Designing an antibody against LolA

LolA is a bacterial carrier protein that ferries lipoproteins to the outer membrane. The target here is the version from Arcobacteraceae. The site spans strands, helices and loops, and mixes aromatic and aliphatic side chains with charged and polar ones.

Target sequence: MFKVLFLFLFSTLFLFSNEIEFKEEKYISALNASVYRNGILNINNDFIKVAYPQQNKSFTFTKENIIEKDGKKENIITYEDNLDLTIFSKVIESIYTNKIENIKEYFQIKKSDGYTTLIPSEYVANVIKRIEYKKIDSKLKFLKIYFTNDDWINIVQTN

The binder is an antibody Fv, made of a heavy and a light variable domain, and it starts as: VH: EVQLVQSGAEVKKPGESLKISCKGSGYTFTKYFIGWVRQMPGKGLEWMGIINSDNSSTRYSPSFQGQVTISADKSITTAYLQWSSLKASDTAMYYCARLNLGGGVVRLDLWGQGTLVTVSS VL: DIVMTQTPLSSPVTLGQPASISCRSSQSLNLLLGPALLSWLQQRPGQPPRLLIYEASYRLSGVPDRFSGSGAGTDFTLKISRVEAEDVGVYYCMQTLSAEPTFGGGTKVEIK

All structures and binding effects here are computed predictions, not experimental findings. Numbering is sequential along each chain, and binder residues are marked heavy or light. Each variant is made from the best design so far, called the parent, and replaces it only by ranking higher.

Light L33I changes a CDR-L1 leucine that rests against target V50, F59, F61, L85 and F88 and makes a backbone hydrogen bond to target R37. The predicted outcome is a loss of binding. The variant cannot be placed on the target reliably, so its contacts are unknown. Isoleucine is as greasy as leucine but branches closer to the backbone, which suggests that shape matters here.

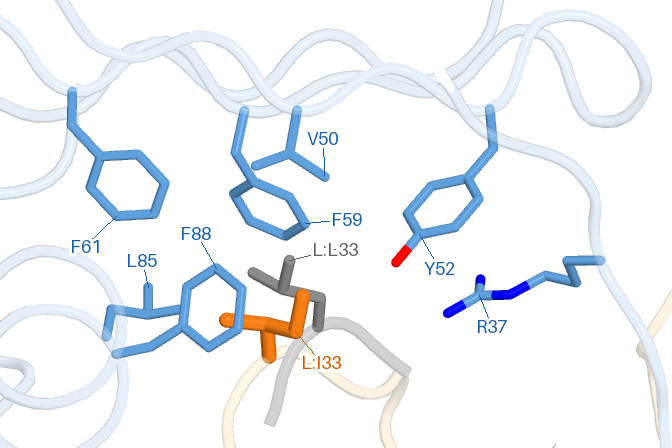
Light L33I, with the old side chain in gray, the new one in orange, and target residues including V50, F59 and F61 in blue. Each close-up shows one of several predicted models, with close polar atoms joined by dashes; the text counts only contacts that most of the models share.

Light L32N alters the neighboring leucine, which touches target F88, F147 and I153 and has a backbone hydrogen bond to target D84. This variant is predicted to be a far worse binder than the parent. No dependable bound structure emerges, but a polar amide is probably a poor partner for those hydrophobic side chains.

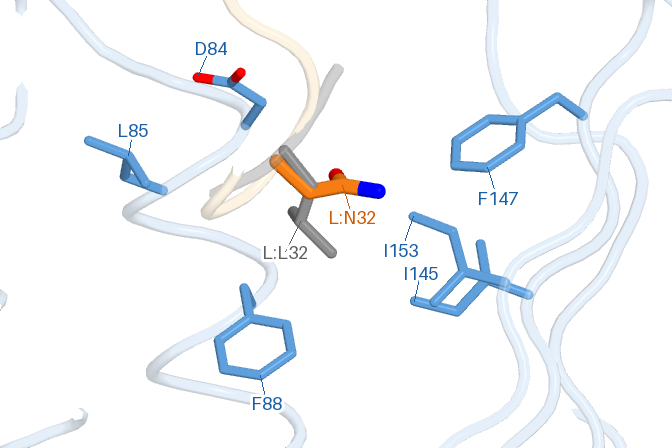
Light L32N beside target D84, F88, F147 and I153.

Heavy G104R puts arginine in CDR-H3, where glycine only grazes target V35 and Y36. The modelled binding outlook is strongly negative. How this variant would sit is uncertain. Arginine may lack room, or the loop may need a backbone shape that glycine adopts more easily.

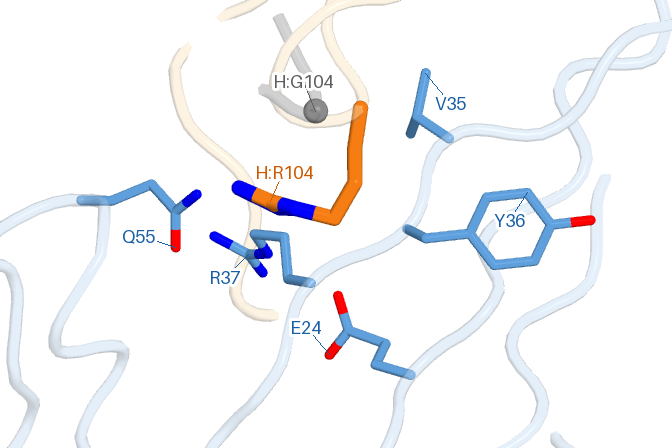
Heavy G104R laid onto the parent's pose, near target V35, Y36 and R37.

Light G34W replaces a CDR-L1 glycine that just brushes target R37. Carrying it, the binder is expected to form a far stronger interaction, and the variant becomes the parent. The tryptophan hydrogen bonds to target E24 and lies against target E24, K26, V35, Y36 and R37. Nearby, light L31 reaches target I153 and light L33 reaches target Y52, though light L32 loses its backbone bond. The broad ring likely helps by covering surface that glycine leaves unused.

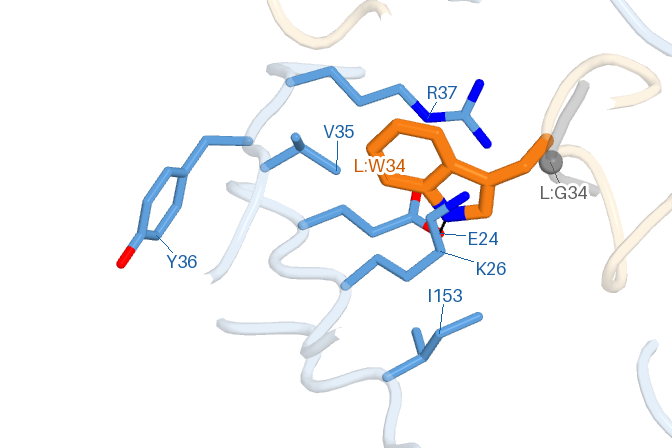
Light G34W among target E24, K26, V35, Y36 and R37.

Light L33W enlarges the leucine now nestled among target V50, Y52, F59, F61 and L85. Next to the parent, this variant is predicted to bind far worse. The tryptophan hydrogen bonds to target E24 and Y52 and finds new packing, but gives up target V50, F61 and L85 and the backbone bond to target R37. Light L31 and L32 lose contacts too, so the ring may be too bulky to let the loop seat properly.

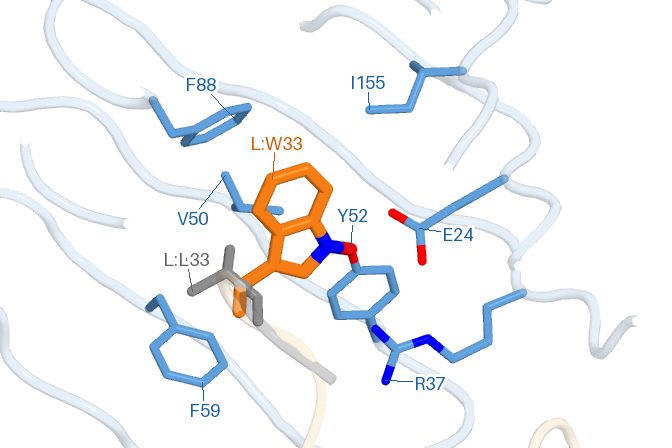
Light L33W with target E24, Y52, F59, F88 and I155.

Light P35A swaps out a proline in faint contact with target R37 and K57. The computed outcome is no real change in binding, and the parent keeps proline. Alanine skims target K57, while light L33 slips off target Y52. The proline ring apparently contributes little.

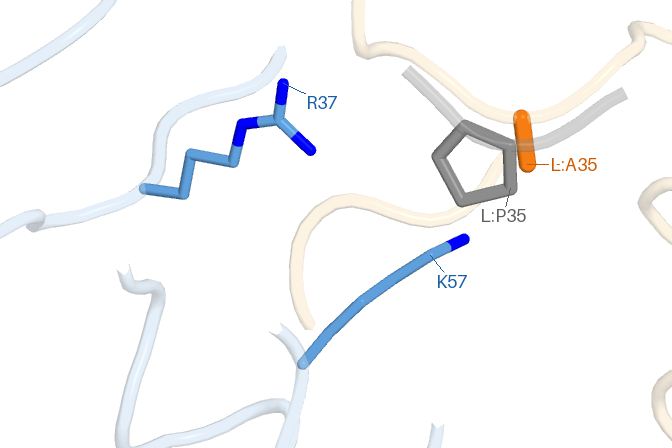
Light P35A near target R37 and K57.

Light W34Y puts a smaller aromatic in place of the tryptophan that bonds to target E24 and covers target K26, V35, Y36 and R37. The variant is modelled as a worse binder than the parent. Tyrosine keeps the hydrogen bond and touches target I153, but leaves target V35 and Y36. Light L32 regains its backbone bond, while light L31 and L33 shed some packing. The narrower ring probably fills this space less well.

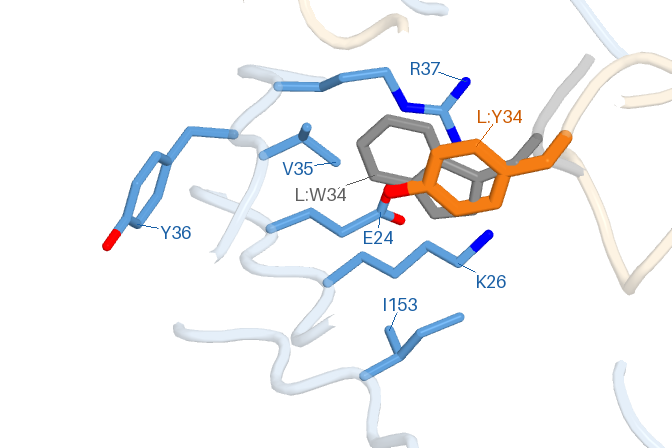
Light W34Y with target E24, K26, V35, Y36 and I153.

Heavy L101F changes a CDR-H3 leucine that leans on target L31 and V35. The predicted binding outlook is negative. Phenylalanine keeps target V35 and trades target L31 for A33. Other contacts shift, with gains that include light L37 against target I28, so the contacts do not clearly explain the loss.

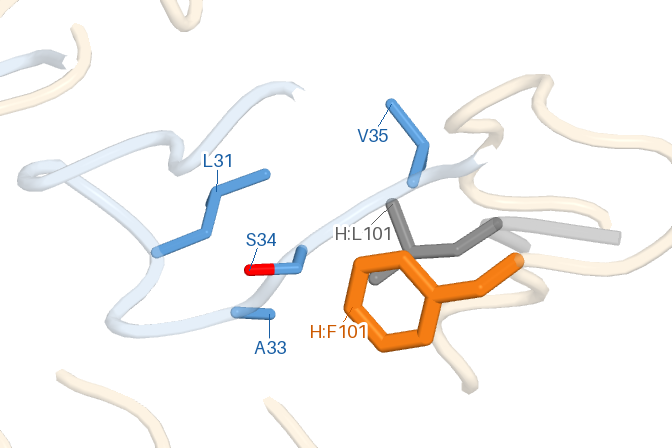
Heavy L101F beside target L31, A33 and V35.

Light L31Q brings a polar side chain to a position that touches target K26, F147 and I153. With this mutation, the computed interaction is stronger than the parent's, and it is carried forward. Glutamine stays against target F147 and hydrogen bonds to target K26 and D151. Bonds also return from heavy S57 to target N32 and from the light L32 backbone to target D84. An amide both accepts and donates hydrogen bonds, which plausibly suits a spot between lysine and aspartate.

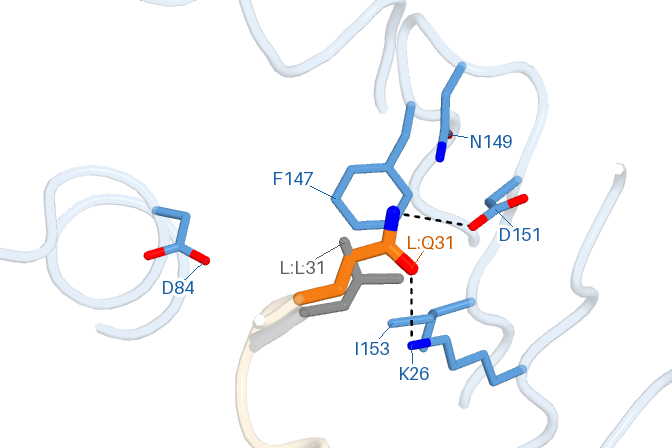
Light L31Q with target K26, F147 and D151.

Light W34Y is now made alongside light Q31, replacing the tryptophan that still spans target E24, K26, V35, Y36 and R37. Next to the new parent, the variant is expected to bind worse. Tyrosine again bonds to target E24 and misses target V35 and Y36, and an added bond from light Y58 to target K57 does not seem to compensate. The repeat supports the idea that the larger ring's coverage matters.

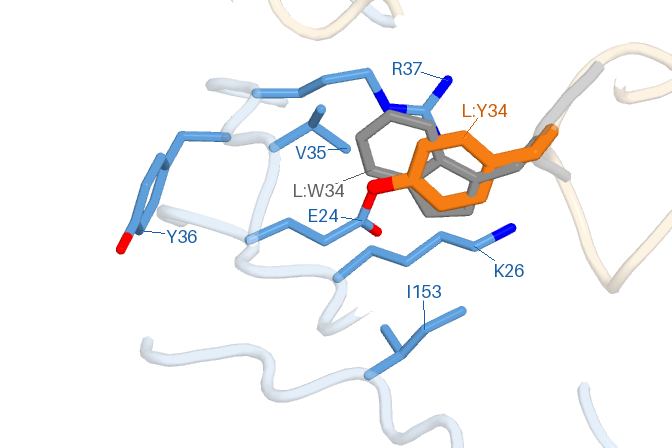
Light W34Y among target E24, K26, V35, Y36 and R37.

Light S98K lengthens a CDR-L3 serine that scarcely reaches target A30 and N149. The outcome is a predicted drop in binding. Lysine lies against target N149, and the contacts offer no clear cause. Confining a long, charged side chain may cost more than that contact returns.

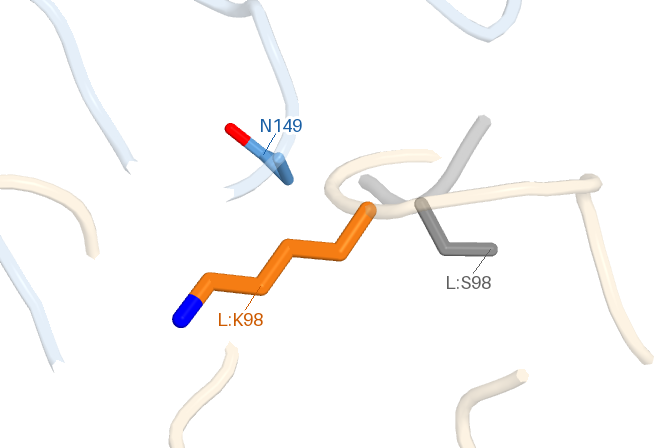
Light S98K next to target N149.

Heavy R59G removes a CDR-H2 arginine that hydrogen bonds to the backbone and side chain of target S29 and rests on target N32. This variant is computed to be a poorer binder than the parent. Glycine makes no lasting contact with the target, so the missing bonds are the likely reason.

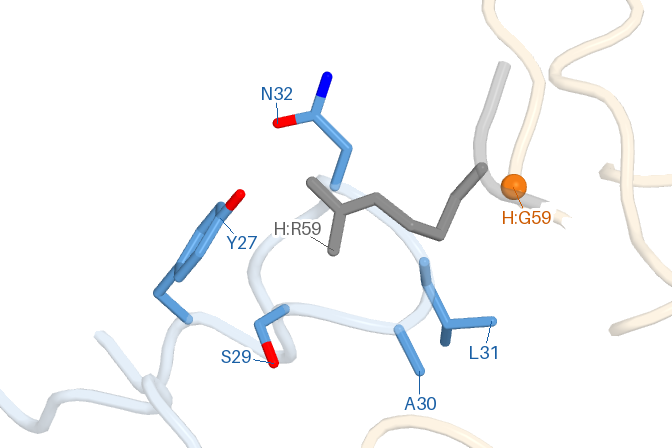
Heavy R59G with target Y27, S29 and N32.

Light L33G takes away the side chain lodged among target V50, Y52, F59, F61 and L85. The predicted outlook for binding is sharply negative. Glycine makes only glancing contacts, and light Q31 loses its bond to target D151. The hydrophobic pocket is presumably left unfilled, and the loop may loosen as well.

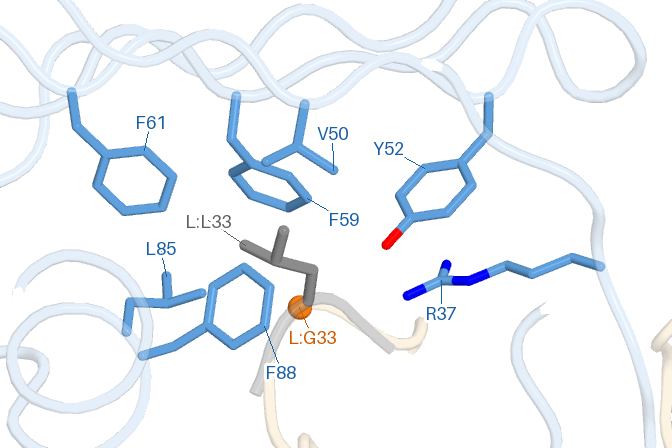
Light L33G among target V50, Y52, F59, F61 and L85.

Light L97H changes a CDR-L3 residue that meets the target through a backbone hydrogen bond to N149. Carrying histidine, the binder is predicted to interact more strongly, and this variant becomes the parent. The backbone bond persists, and light T96 now touches target L31. Histidine adds no contact of its own, so the benefit may be indirect, through the way the loop sits.

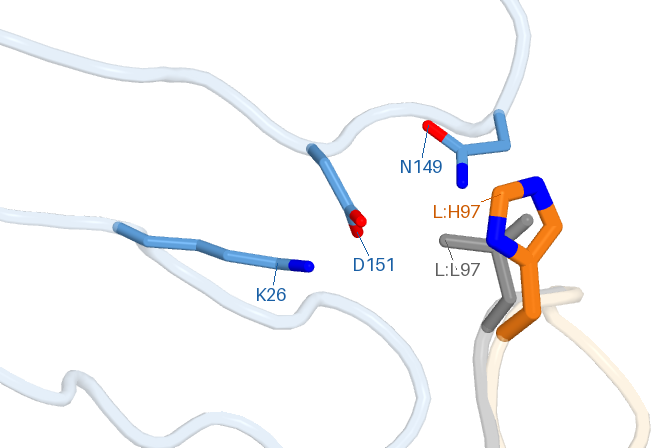
Light L97H near target K26, N149 and D151.

Heavy F33H replaces a CDR-H1 phenylalanine that sits against target A33. Compared with the parent, the variant is modelled to bind about equally well, and phenylalanine stays. Histidine makes the same contact, suggesting that either flat ring can cover this small side chain.

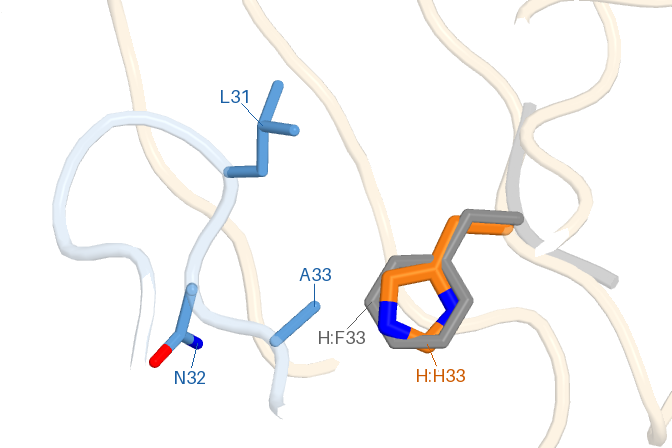
Heavy F33H beside target L31, N32 and A33.

Light L37R puts a positive charge where a CDR-L1 leucine touches target I28. The expected outcome is weaker binding. Arginine still reaches target I28 but comes close to target K26, and the like charges probably repel. Packing shifts elsewhere, and heavy R59 loses a hydrogen bond to target Y27.

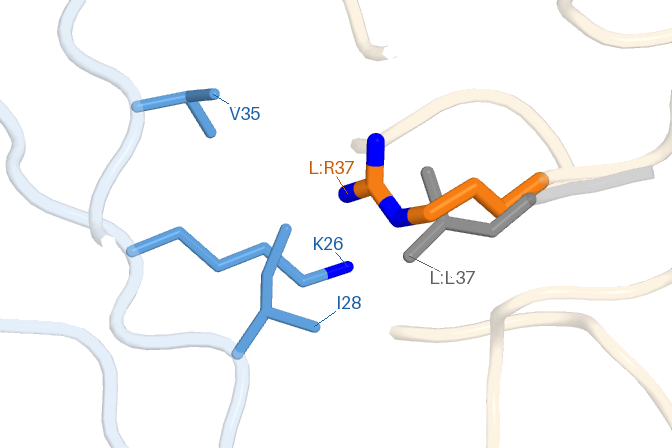
Light L37R with target K26, I28 and V35.

The best design overall carries light L31Q, G34W and L97H, with the heavy chain unchanged. It is predicted to bind far better than the starting design, and its interface is modelled with confidence.

Final sequence: VH: EVQLVQSGAEVKKPGESLKISCKGSGYTFTKYFIGWVRQMPGKGLEWMGIINSDNSSTRYSPSFQGQVTISADKSITTAYLQWSSLKASDTAMYYCARLNLGGGVVRLDLWGQGTLVTVSS VL: DIVMTQTPLSSPVTLGQPASISCRSSQSLNQLLWPALLSWLQQRPGQPPRLLIYEASYRLSGVPDRFSGSGAGTDFTLKISRVEAEDVGVYYCMQTHSAEPTFGGGTKVEIK

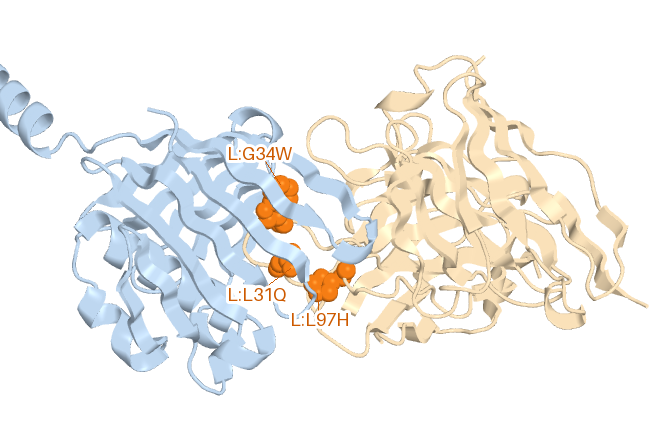
The whole final complex, with the target in pale blue, the binder in pale orange and the side chains that differ from the start as orange spheres.

Against LolA, the predictions favor an interface built around CDR-L1. Light 33 does best with leucine among target V50, Y52, F59, F61 and L85, and light 32 with leucine against target F88 and F147. Light 34 favors tryptophan, which combines broad coverage with a hydrogen bond to target E24, while light 31 favors glutamine bridging target K26 and D151. Beyond that loop, the preferred residues are arginine at heavy 59 for bonding to target S29, leucine at heavy 101 against target V35, and histidine at light 97. Light 35 tolerates alanine, and heavy 33 tolerates histidine.

The predictions argue against reshaping or resizing light 33, making light 32 polar, shrinking the ring at light 34 or putting phenylalanine at heavy 101. They also disfavor long, positively charged side chains at heavy 104, at light 98 and at light 37, where target K26 lies close by.